Designing a minibinder against prefoldin subunit 3

The site on prefoldin subunit 3 from leotiomyceta posed a mixed chemical problem: an exposed strand edge offered backbone groups for hydrogen bonding, while the nonpolar side chains beside it called for a closely fitting cover. All structures and outcomes described here are a structural model's predictions, plausible but unverified by measurement.

Target sequence: MREAERASKFSKYQFMEANTQRRKAGLDEKIPDIQKTLDTVRFLKTRKPDSDPIEATFELNDTLYAKALVPPTEEVYLWLGANVMLAYPIAEAETLLEGKLSGAQQTLENCDEDLDFLREQITTLEVATARVYNWDVTMKRKQKAESGEEMIGKKKILPNG

Starting binder, 85 residues: GNTMTLEIEDNGNEIEVRLTRHPDGSWTASARDLQTGRPLKVTLEEAMRLFALFFQIIAIGKDSSKYDELVEEFEDIVEAVLRRN

Predicted complex (target, then binder):
């Protein structure tokens, strides 16, 4: 493989690896959030209609305190970023979140496989580059021995003009 | 029916915000001063945002880099309601 072609291919794989690593990092951040939401929905699913209201009490800062009282319901409220909370039947919310979690986990697994492949290709090209360098050093030593010139350090210095 | 209640204490002011879901899928909001019992004006958007922020804040926890931003927005809405009333 020519040196210019190897360098171009190496850069391409490094770019792809960086992009895949960023995707993986995003999934690593999102998957715990999806899991936490799913765990909450499963907890709500175990509550019975005759249960006491859900009480959530929290000190937001030293001067700000809030307590929410949410009655038992067959619906959960999912917030969508800055958008309106959307009411879902608990079974539909669980199915939706299970699908989102499974999909995110599959994509993460695919990212890991892609990273393994890309890292192997990068390592193969690094090894090939080292072999070309070692061959070049060997050829320079052979040429110097045939000409009778002494090597200075690890670099060949030629007297020029 | 289905009414959620958020009791808020902010700098000694105590208010209650309520969200009611109706059978047709619509929502109504109300608020009151807990110290006097006086009704307070609140928009549906403000009430829904307060509930959404409260649960977001609890879910992300105090260690999150977004925590202070969400709490600030929550308090800003509460104070806007108080100033208007």
């Amino acid at each position: 493989m020519r040196e210019a072609e190897r360098a171009s291919k190496f850069s391409k794989y490094q770019f792809m690896e960086a992009n895949t690593q960023r995707r993986k990092a995003g999934l690593d951040e999102k998957i715990p959030d999806i899991q936490k939401t799913l765990d909450t929905v499963r907890f709500l699913k175990t509550r019975k209609p005759d249960s006491d209201p859900i009480e959530a009490t929290f000190e937001l800062n030293d001067t700000l305190y809030a307590k929410a009282l949410v009655p038992p319901t067959e619906e959960v409220y999912l917030w969508l970023g800055a958008n309106v909370m959307l009411a879902y039947p608990i079974a539909e919310a669980e199915t939706l979140l299970e699908g989102k979690l499974s999909g995110a986990q599959q994509t993460l697994e695919n990212c890991d496989e892609d990273l393994d492949f890309l890292r192997e290709q990068i390592t193969t090209l690094e090894v090939a580059t080292a072999r070309v360098y070692n061959w070049d050093v060997t050829m320079k030593r052979k040429q110097k021995a045939e000409s009778g010139e002494e090597m200075i350090g690890k670099k060949k210095i030629l007297p020029n003009g | 029916g289905n009414t959620m209640t958020l009791e808020i204490e902010d700098n000694g002011n105590e208010i209650e915000v309520r969200l009611t879901r109706h059978p047709d899928g619509s929502w109504t909001a109300s608020a009151r001063d807990l110290q006097t019992g006086r009704p307070l004006k609140v928009t549906l958007e403000e009430a829904m945002r307060l509930f959404a922020l409260f649960f977001q804040i609890i879910a992300i926890g105090k260690d999150s880099s977004k925590y202070d931003e969400l709490v600030e927005e929550f308090e800003d809405i509460v104070e806007a309601v108080l100033r208007r009333n």

The starting binder paired its first strand with the target's edge and laid two helices over the neighbouring side chains. Each design was made from, and compared with, the best so far, called the working design. Substitutions always refer to the binder.

1. For the T5I, T28S and I60V variant, the predicted strength of binding shrank. The binder's T5 had paired its backbone with target L69, its I60 had grazed target K36, and its T28 had made no steady contact. The variant could not be placed reliably, and no single substitution could be blamed.

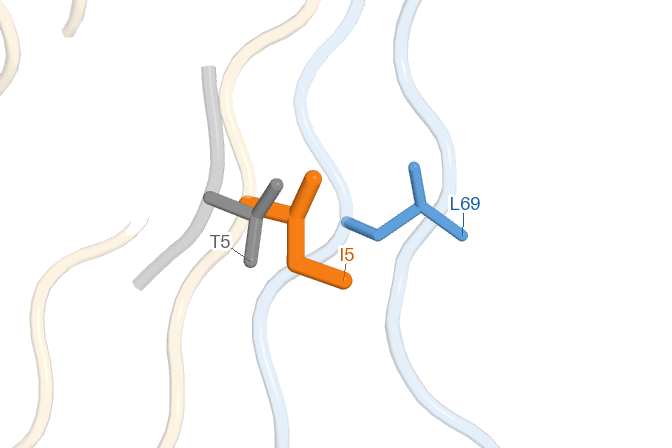
T5I beside target L69, with the old side chain gray, the new one orange and target residues blue. These views use one predicted model apiece and draw its polar contacts as dashes; only those that persist from model to model count as bonds in the text.

2. The binder bearing F55Y was predicted to stick less well than the working design. Its first helix had rested F55 against target A68 and V70, and the variant's position was uncertain. The added hydroxyl may have suited this nonpolar patch poorly.

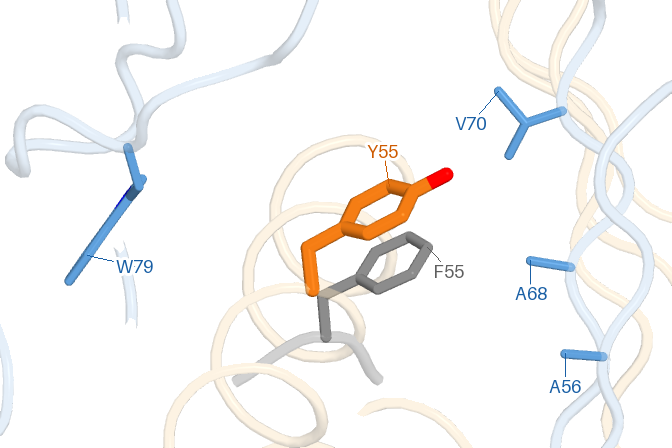
F55Y with target A56, A68, V70 and W79.

3. The Q56M variant's predicted affinity was roughly maintained, and the working design was kept. Glutamine and methionine both lay against target W79, suggesting that either flexible side chain could cover the indole.

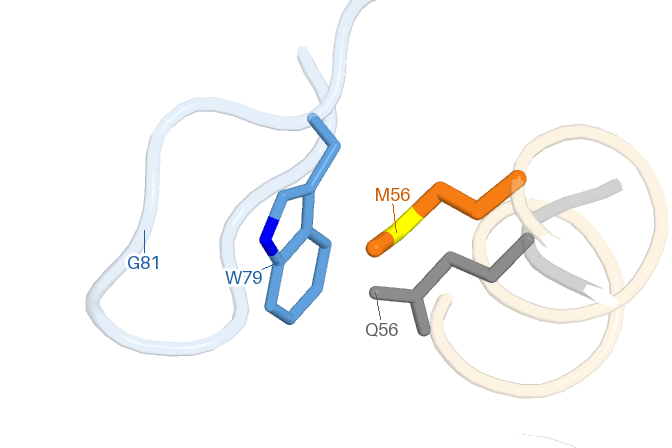
Q56M with target W79 and G81.

4. Predicted affinity after M4L and A52V was reduced. The binder's M4 had reached target V70 and Y77, while its A52 had skirted target W79 and M85. Both replacements introduced branching, which may have hindered the fit, but no dependable complex emerged to show this.

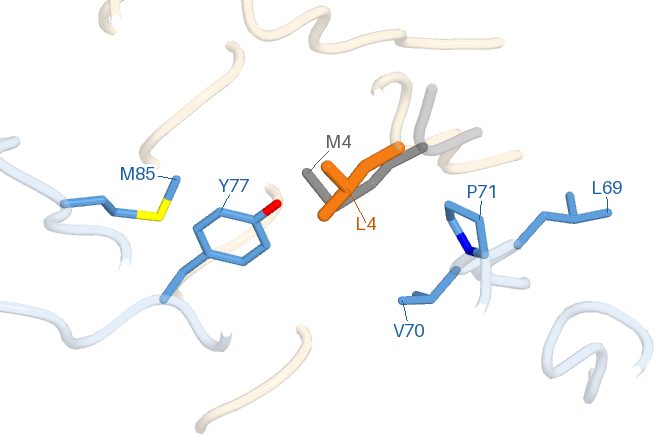
M4L with target L69, V70, P71, Y77 and M85.

5. With L6V and Y67P in place, the binder was predicted to bind more loosely. Its L6 had covered target A68, and its Y67 had met target F58 and hydrogen-bonded to the backbone of target L60. The new placement was uncertain; valine's shorter reach and proline's tendency to disturb helices were both possible causes.

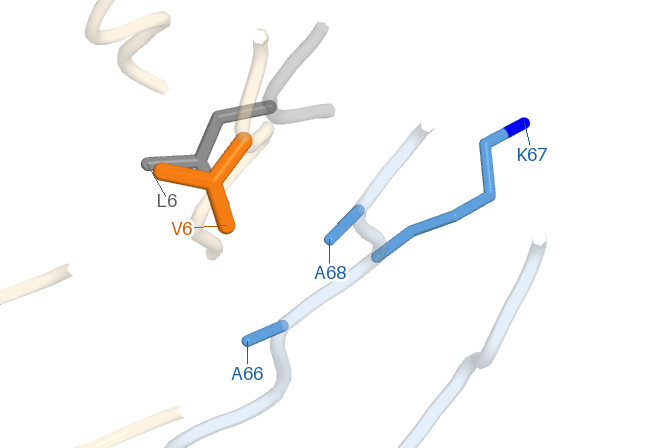
L6V with target A66, K67 and A68.

6. Computationally, the binder carrying V71L bound unfavourably compared with the working design. V71, on its second helix, had touched target L60, and the variant found no convincing placement. Since leucine is also nonpolar, its extra length or different shape was probably at fault.

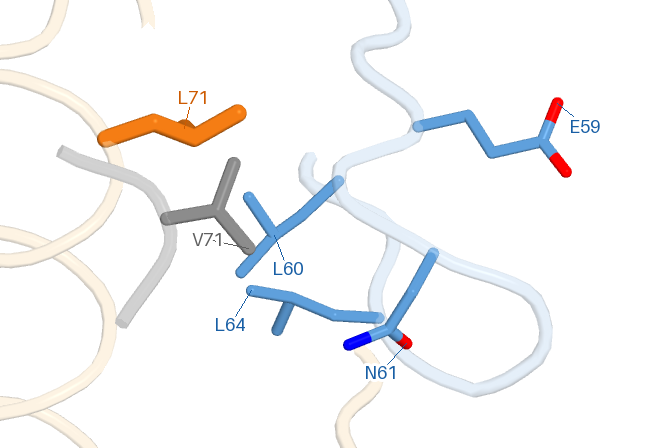
V71L with target E59, L60, N61 and L64.

7. For the K66S variant, the predicted strength of binding grew, and it became the working design. At the start of the second helix, lysine had made no steady contact, whereas serine hydrogen-bonded to target D33. The binder's I60 also came against D33. A short hydroxyl donor apparently served this carboxylate better than a long, mobile cation.

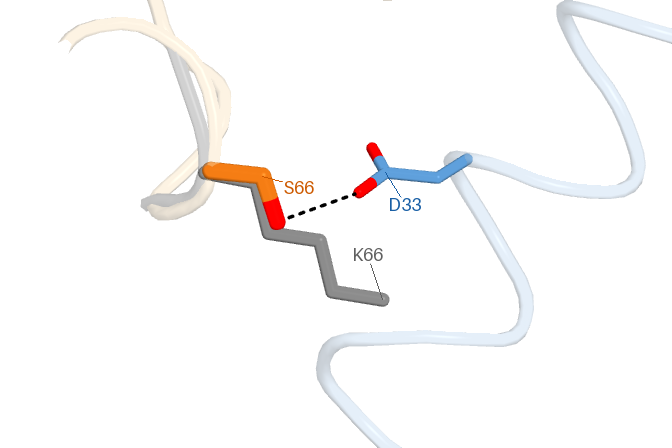
K66S with target D33, the old binder laid onto the new pose.

8. The binder bearing T3W and S66A was predicted to stick far less well than the working design. Tryptophan lay against target L69, which threonine had only brushed, but alanine could not hydrogen-bond to target D33. The binder's I60 and S64 also lost D33, and its S65 lost target E29. Serine 66 seemed to anchor this polar cluster, although T3W may have contributed to the decline.

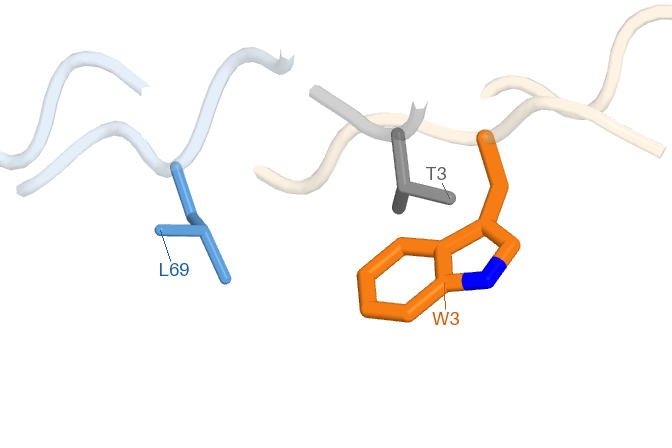
T3W with target L69.

9. The F55Y and K62G variant's predicted affinity decreased. Tyrosine kept the contact with target V70, but glycine gave up the lysine's contact with target F58 and its hydrogen bond to the backbone of target E59. The binder's F54 and I57 also lost nonpolar contacts, though its E75 gained a hydrogen bond to target N61. Because F55Y had already fared poorly alone, the cost of K62G remained unclear.

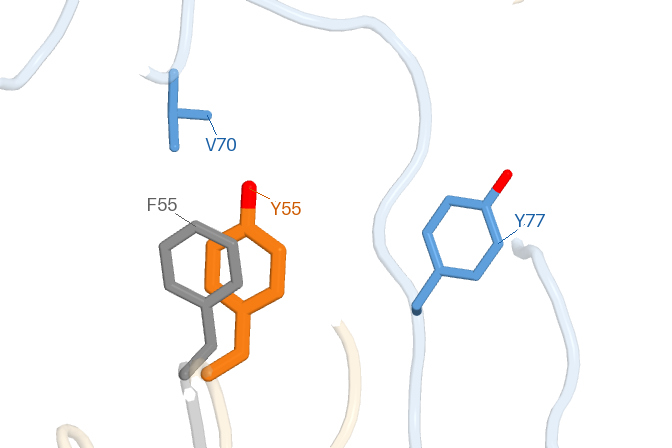
F55Y with target V70 and Y77.

10. Predicted affinity after R21K, F54H and E75A was reduced. Lysine preserved the salt bridge to the target's E75, while alanine at the binder's own position 75 scarcely reached target L64. F54 had spanned target A56, F58, L60, A66 and A68, of which histidine retained only A68. Putting a smaller, polar ring on this hydrophobic surface was the likeliest cause.

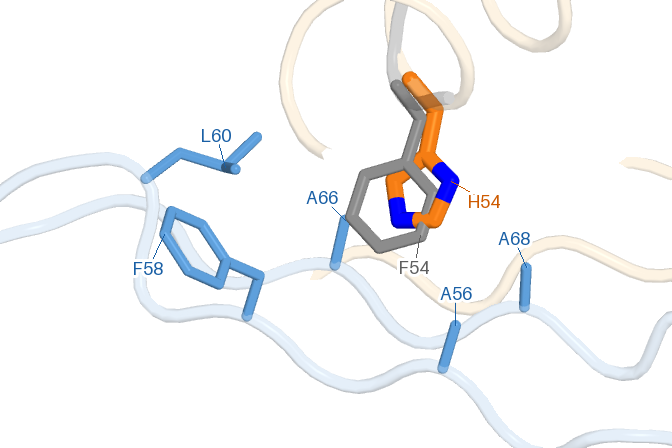
F54H with target A56, F58, L60, A66 and A68.

11. With I60L and Y67H in place, the binder was predicted to bind much more loosely. Its I60 had rested against target D33 and made a backbone hydrogen bond to target K36, while its Y67 had covered target F58. Histidine may have been too polar for that role, but the complex was too uncertain to separate the two effects.

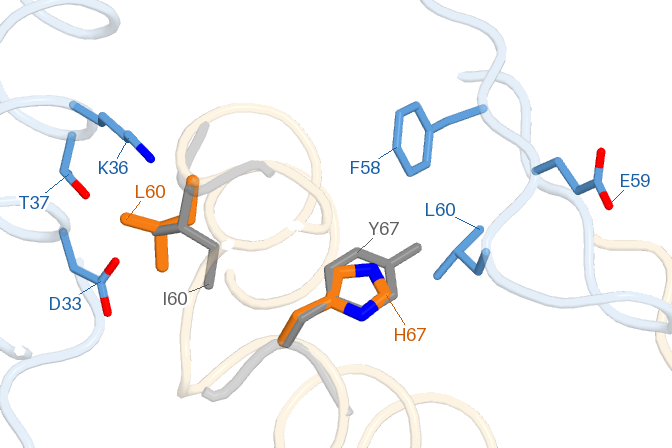
I60L and Y67H with target D33, K36, F58 and L60, the variant laid onto the earlier design's pose.

12. Computationally, the binder carrying I57N bound very unfavourably compared with the working design. Isoleucine, on the first helix, had lain against target F58 and L60; asparagine only grazed L60. The binder's F54 also lost L60, and its S66 lost target D33. A polar amide in this nonpolar cluster appeared to unsettle the surrounding interface.

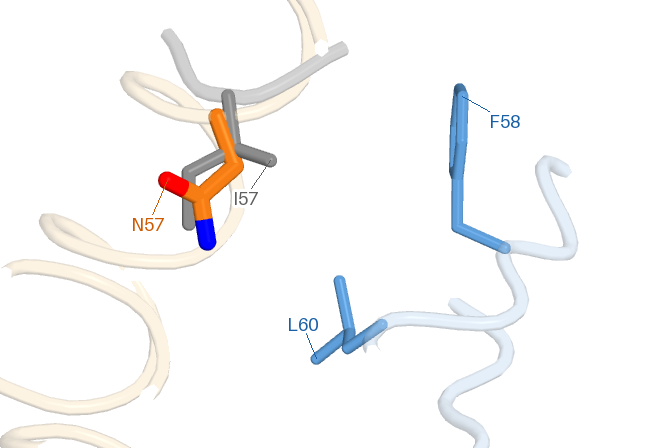
I57N with target F58 and L60.

13. For the A52V and Y67R variant, the predicted strength of binding shrank sharply, and its placement was unreliable. The binder's A52 had touched target M85, and its Y67 target F58. Valine might have crowded the former site, or arginine's charge might have suited the latter poorly.

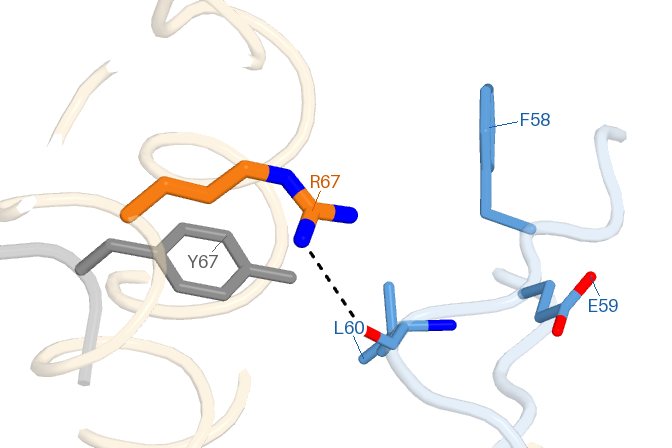
Y67R with target F58, E59 and L60.

14. The binder bearing I8V, I60Y and E75Y was predicted to stick far less well than the working design. Its I8 had lightly touched the target's edge strand, its I60 had met target D33 and K36, and its E75 target L64. The new rings may have been too bulky, but no trustworthy complex was available to confirm it.

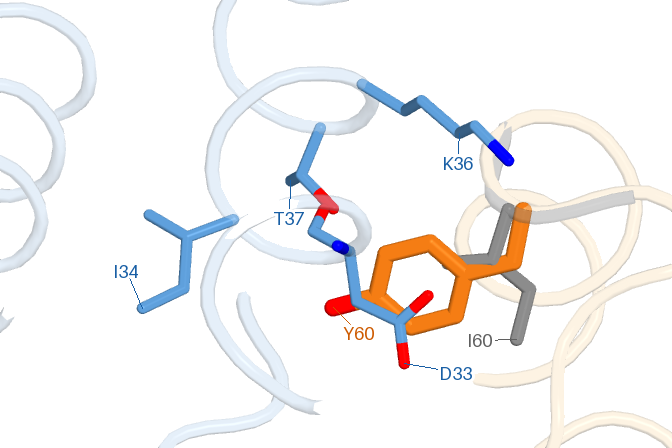
I60Y with target D33, I34, K36 and T37, the variant laid onto the earlier design's pose.

15. The F55M and Q56T variant's predicted affinity increased, and both substitutions were carried forward. Methionine touched target V70 more lightly than phenylalanine had, while threonine settled against target W79, which glutamine by then only skimmed. The binder's M4 also gained target P71. The first helix may have seated better, though neither substitution could be credited alone.

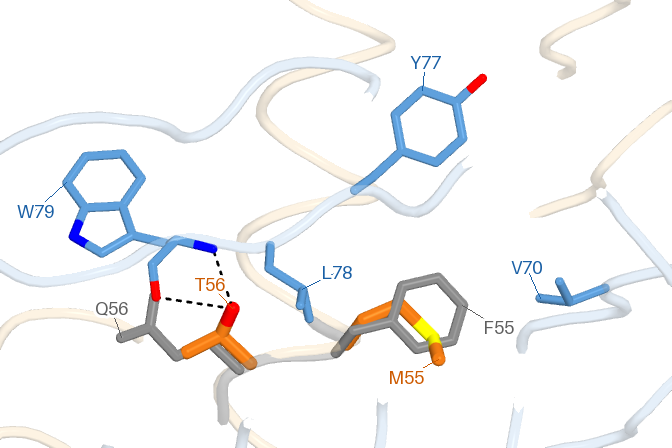
F55M and Q56T with target V70, Y77, L78 and W79.

16. Predicted affinity after M48Q, R49E and Y67F was improved, giving a new working design. Glutamine kept methionine's contact with target Y77, added a hydrogen bond to it and reached target L86. Glutamate lay against target W79, as arginine had. Phenylalanine still covered target F58 without tyrosine's hydrogen bond, suggesting that the ring mattered more than the hydroxyl. The binder's E75 gained a hydrogen bond to target N61, while its K62 lost that to target E59. The benefit could not be apportioned.

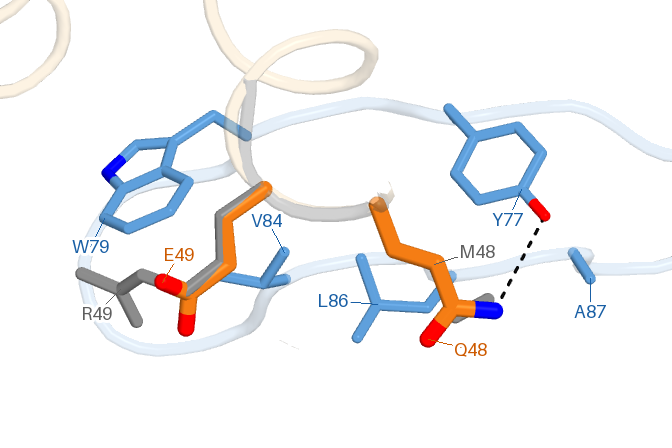
M48Q and R49E with target Y77, W79, V84, L86 and A87.

17. With E7L, E9L and Q48I in place, the binder was predicted to bind more loosely. The leucines kept the backbone pairing with target K67 and Y65 and lay against those residues, but the salt bridge to K67 disappeared. Isoleucine touched target Y77 without glutamine's hydrogen bond or its contact with target L86. Added nonpolar contact apparently did not repay these losses.

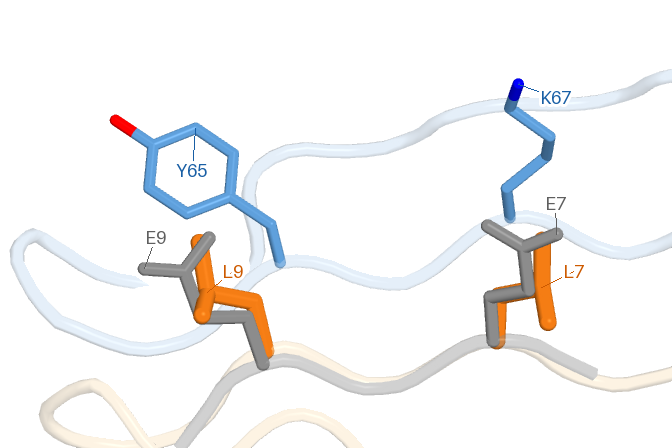
E7L and E9L with target Y65 and K67.

18. Computationally, the binder carrying T3V and E9P bound very unfavourably compared with the working design. Proline lacks an amide hydrogen, and it touched target T63 instead of pairing with target Y65 as glutamate had. Probably as a result, the strand slipped by two residues: the binder's V3, T5 and E7 now paired with target L69, K67 and Y65, respectively. Its M4 lost target V70, P71 and Y77.

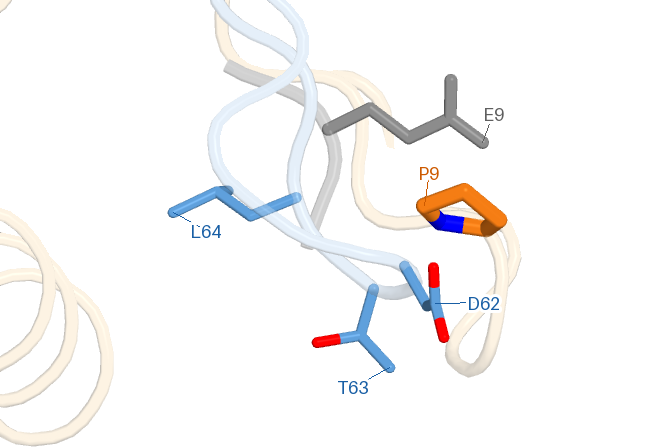
E9P with target D62, T63 and L64, the old binder laid onto the new pose.

Design 16 was the best overall, combining M48Q, R49E, F55M, Q56T, K66S and Y67F. Its interface was modelled with confidence, and its predicted binding was far better than that of the starting binder.

Final binder: GNTMTLEIEDNGNEIEVRLTRHPDGSWTASARDLQTGRPLKVTLEEAQELFALFMTIIAIGKDSSSFDELVEEFEDIVEAVLRRN

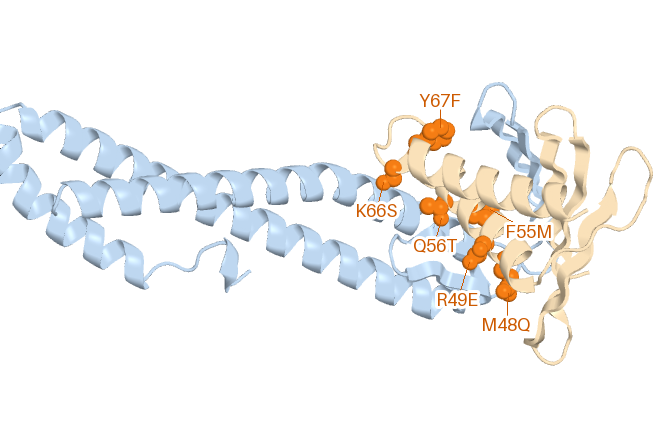
The final complex, with the target pale blue, the binder pale orange and side chains that differ from the start as orange spheres.

The predictions favoured a binder strand held in register, with positions 5, 7 and 9 paired to target L69, K67 and Y65, and glutamate at 7 facing the lysine. Over target F58 and L60, they favoured nonpolar binder side chains of the right shape: phenylalanine at 54, isoleucine at 57, an aromatic ring at 67 and valine at 71. Around target Y77 and W79, the preferred binder had methionine at 4, glutamine at 48, a small alanine at 52 and threonine at 56, although these were supported only in combination. At target D33, the predictions favoured a short hydroxyl donor, the binder's S66.

They disfavoured asparagine at binder position 57, tyrosine at 55 and leucine at 71. Less certainly, because other substitutions accompanied them, they also argued against proline in the pairing strand, histidine at 54, histidine, arginine or proline at 67, replacing I60, and trading polar partners for nonpolar contact.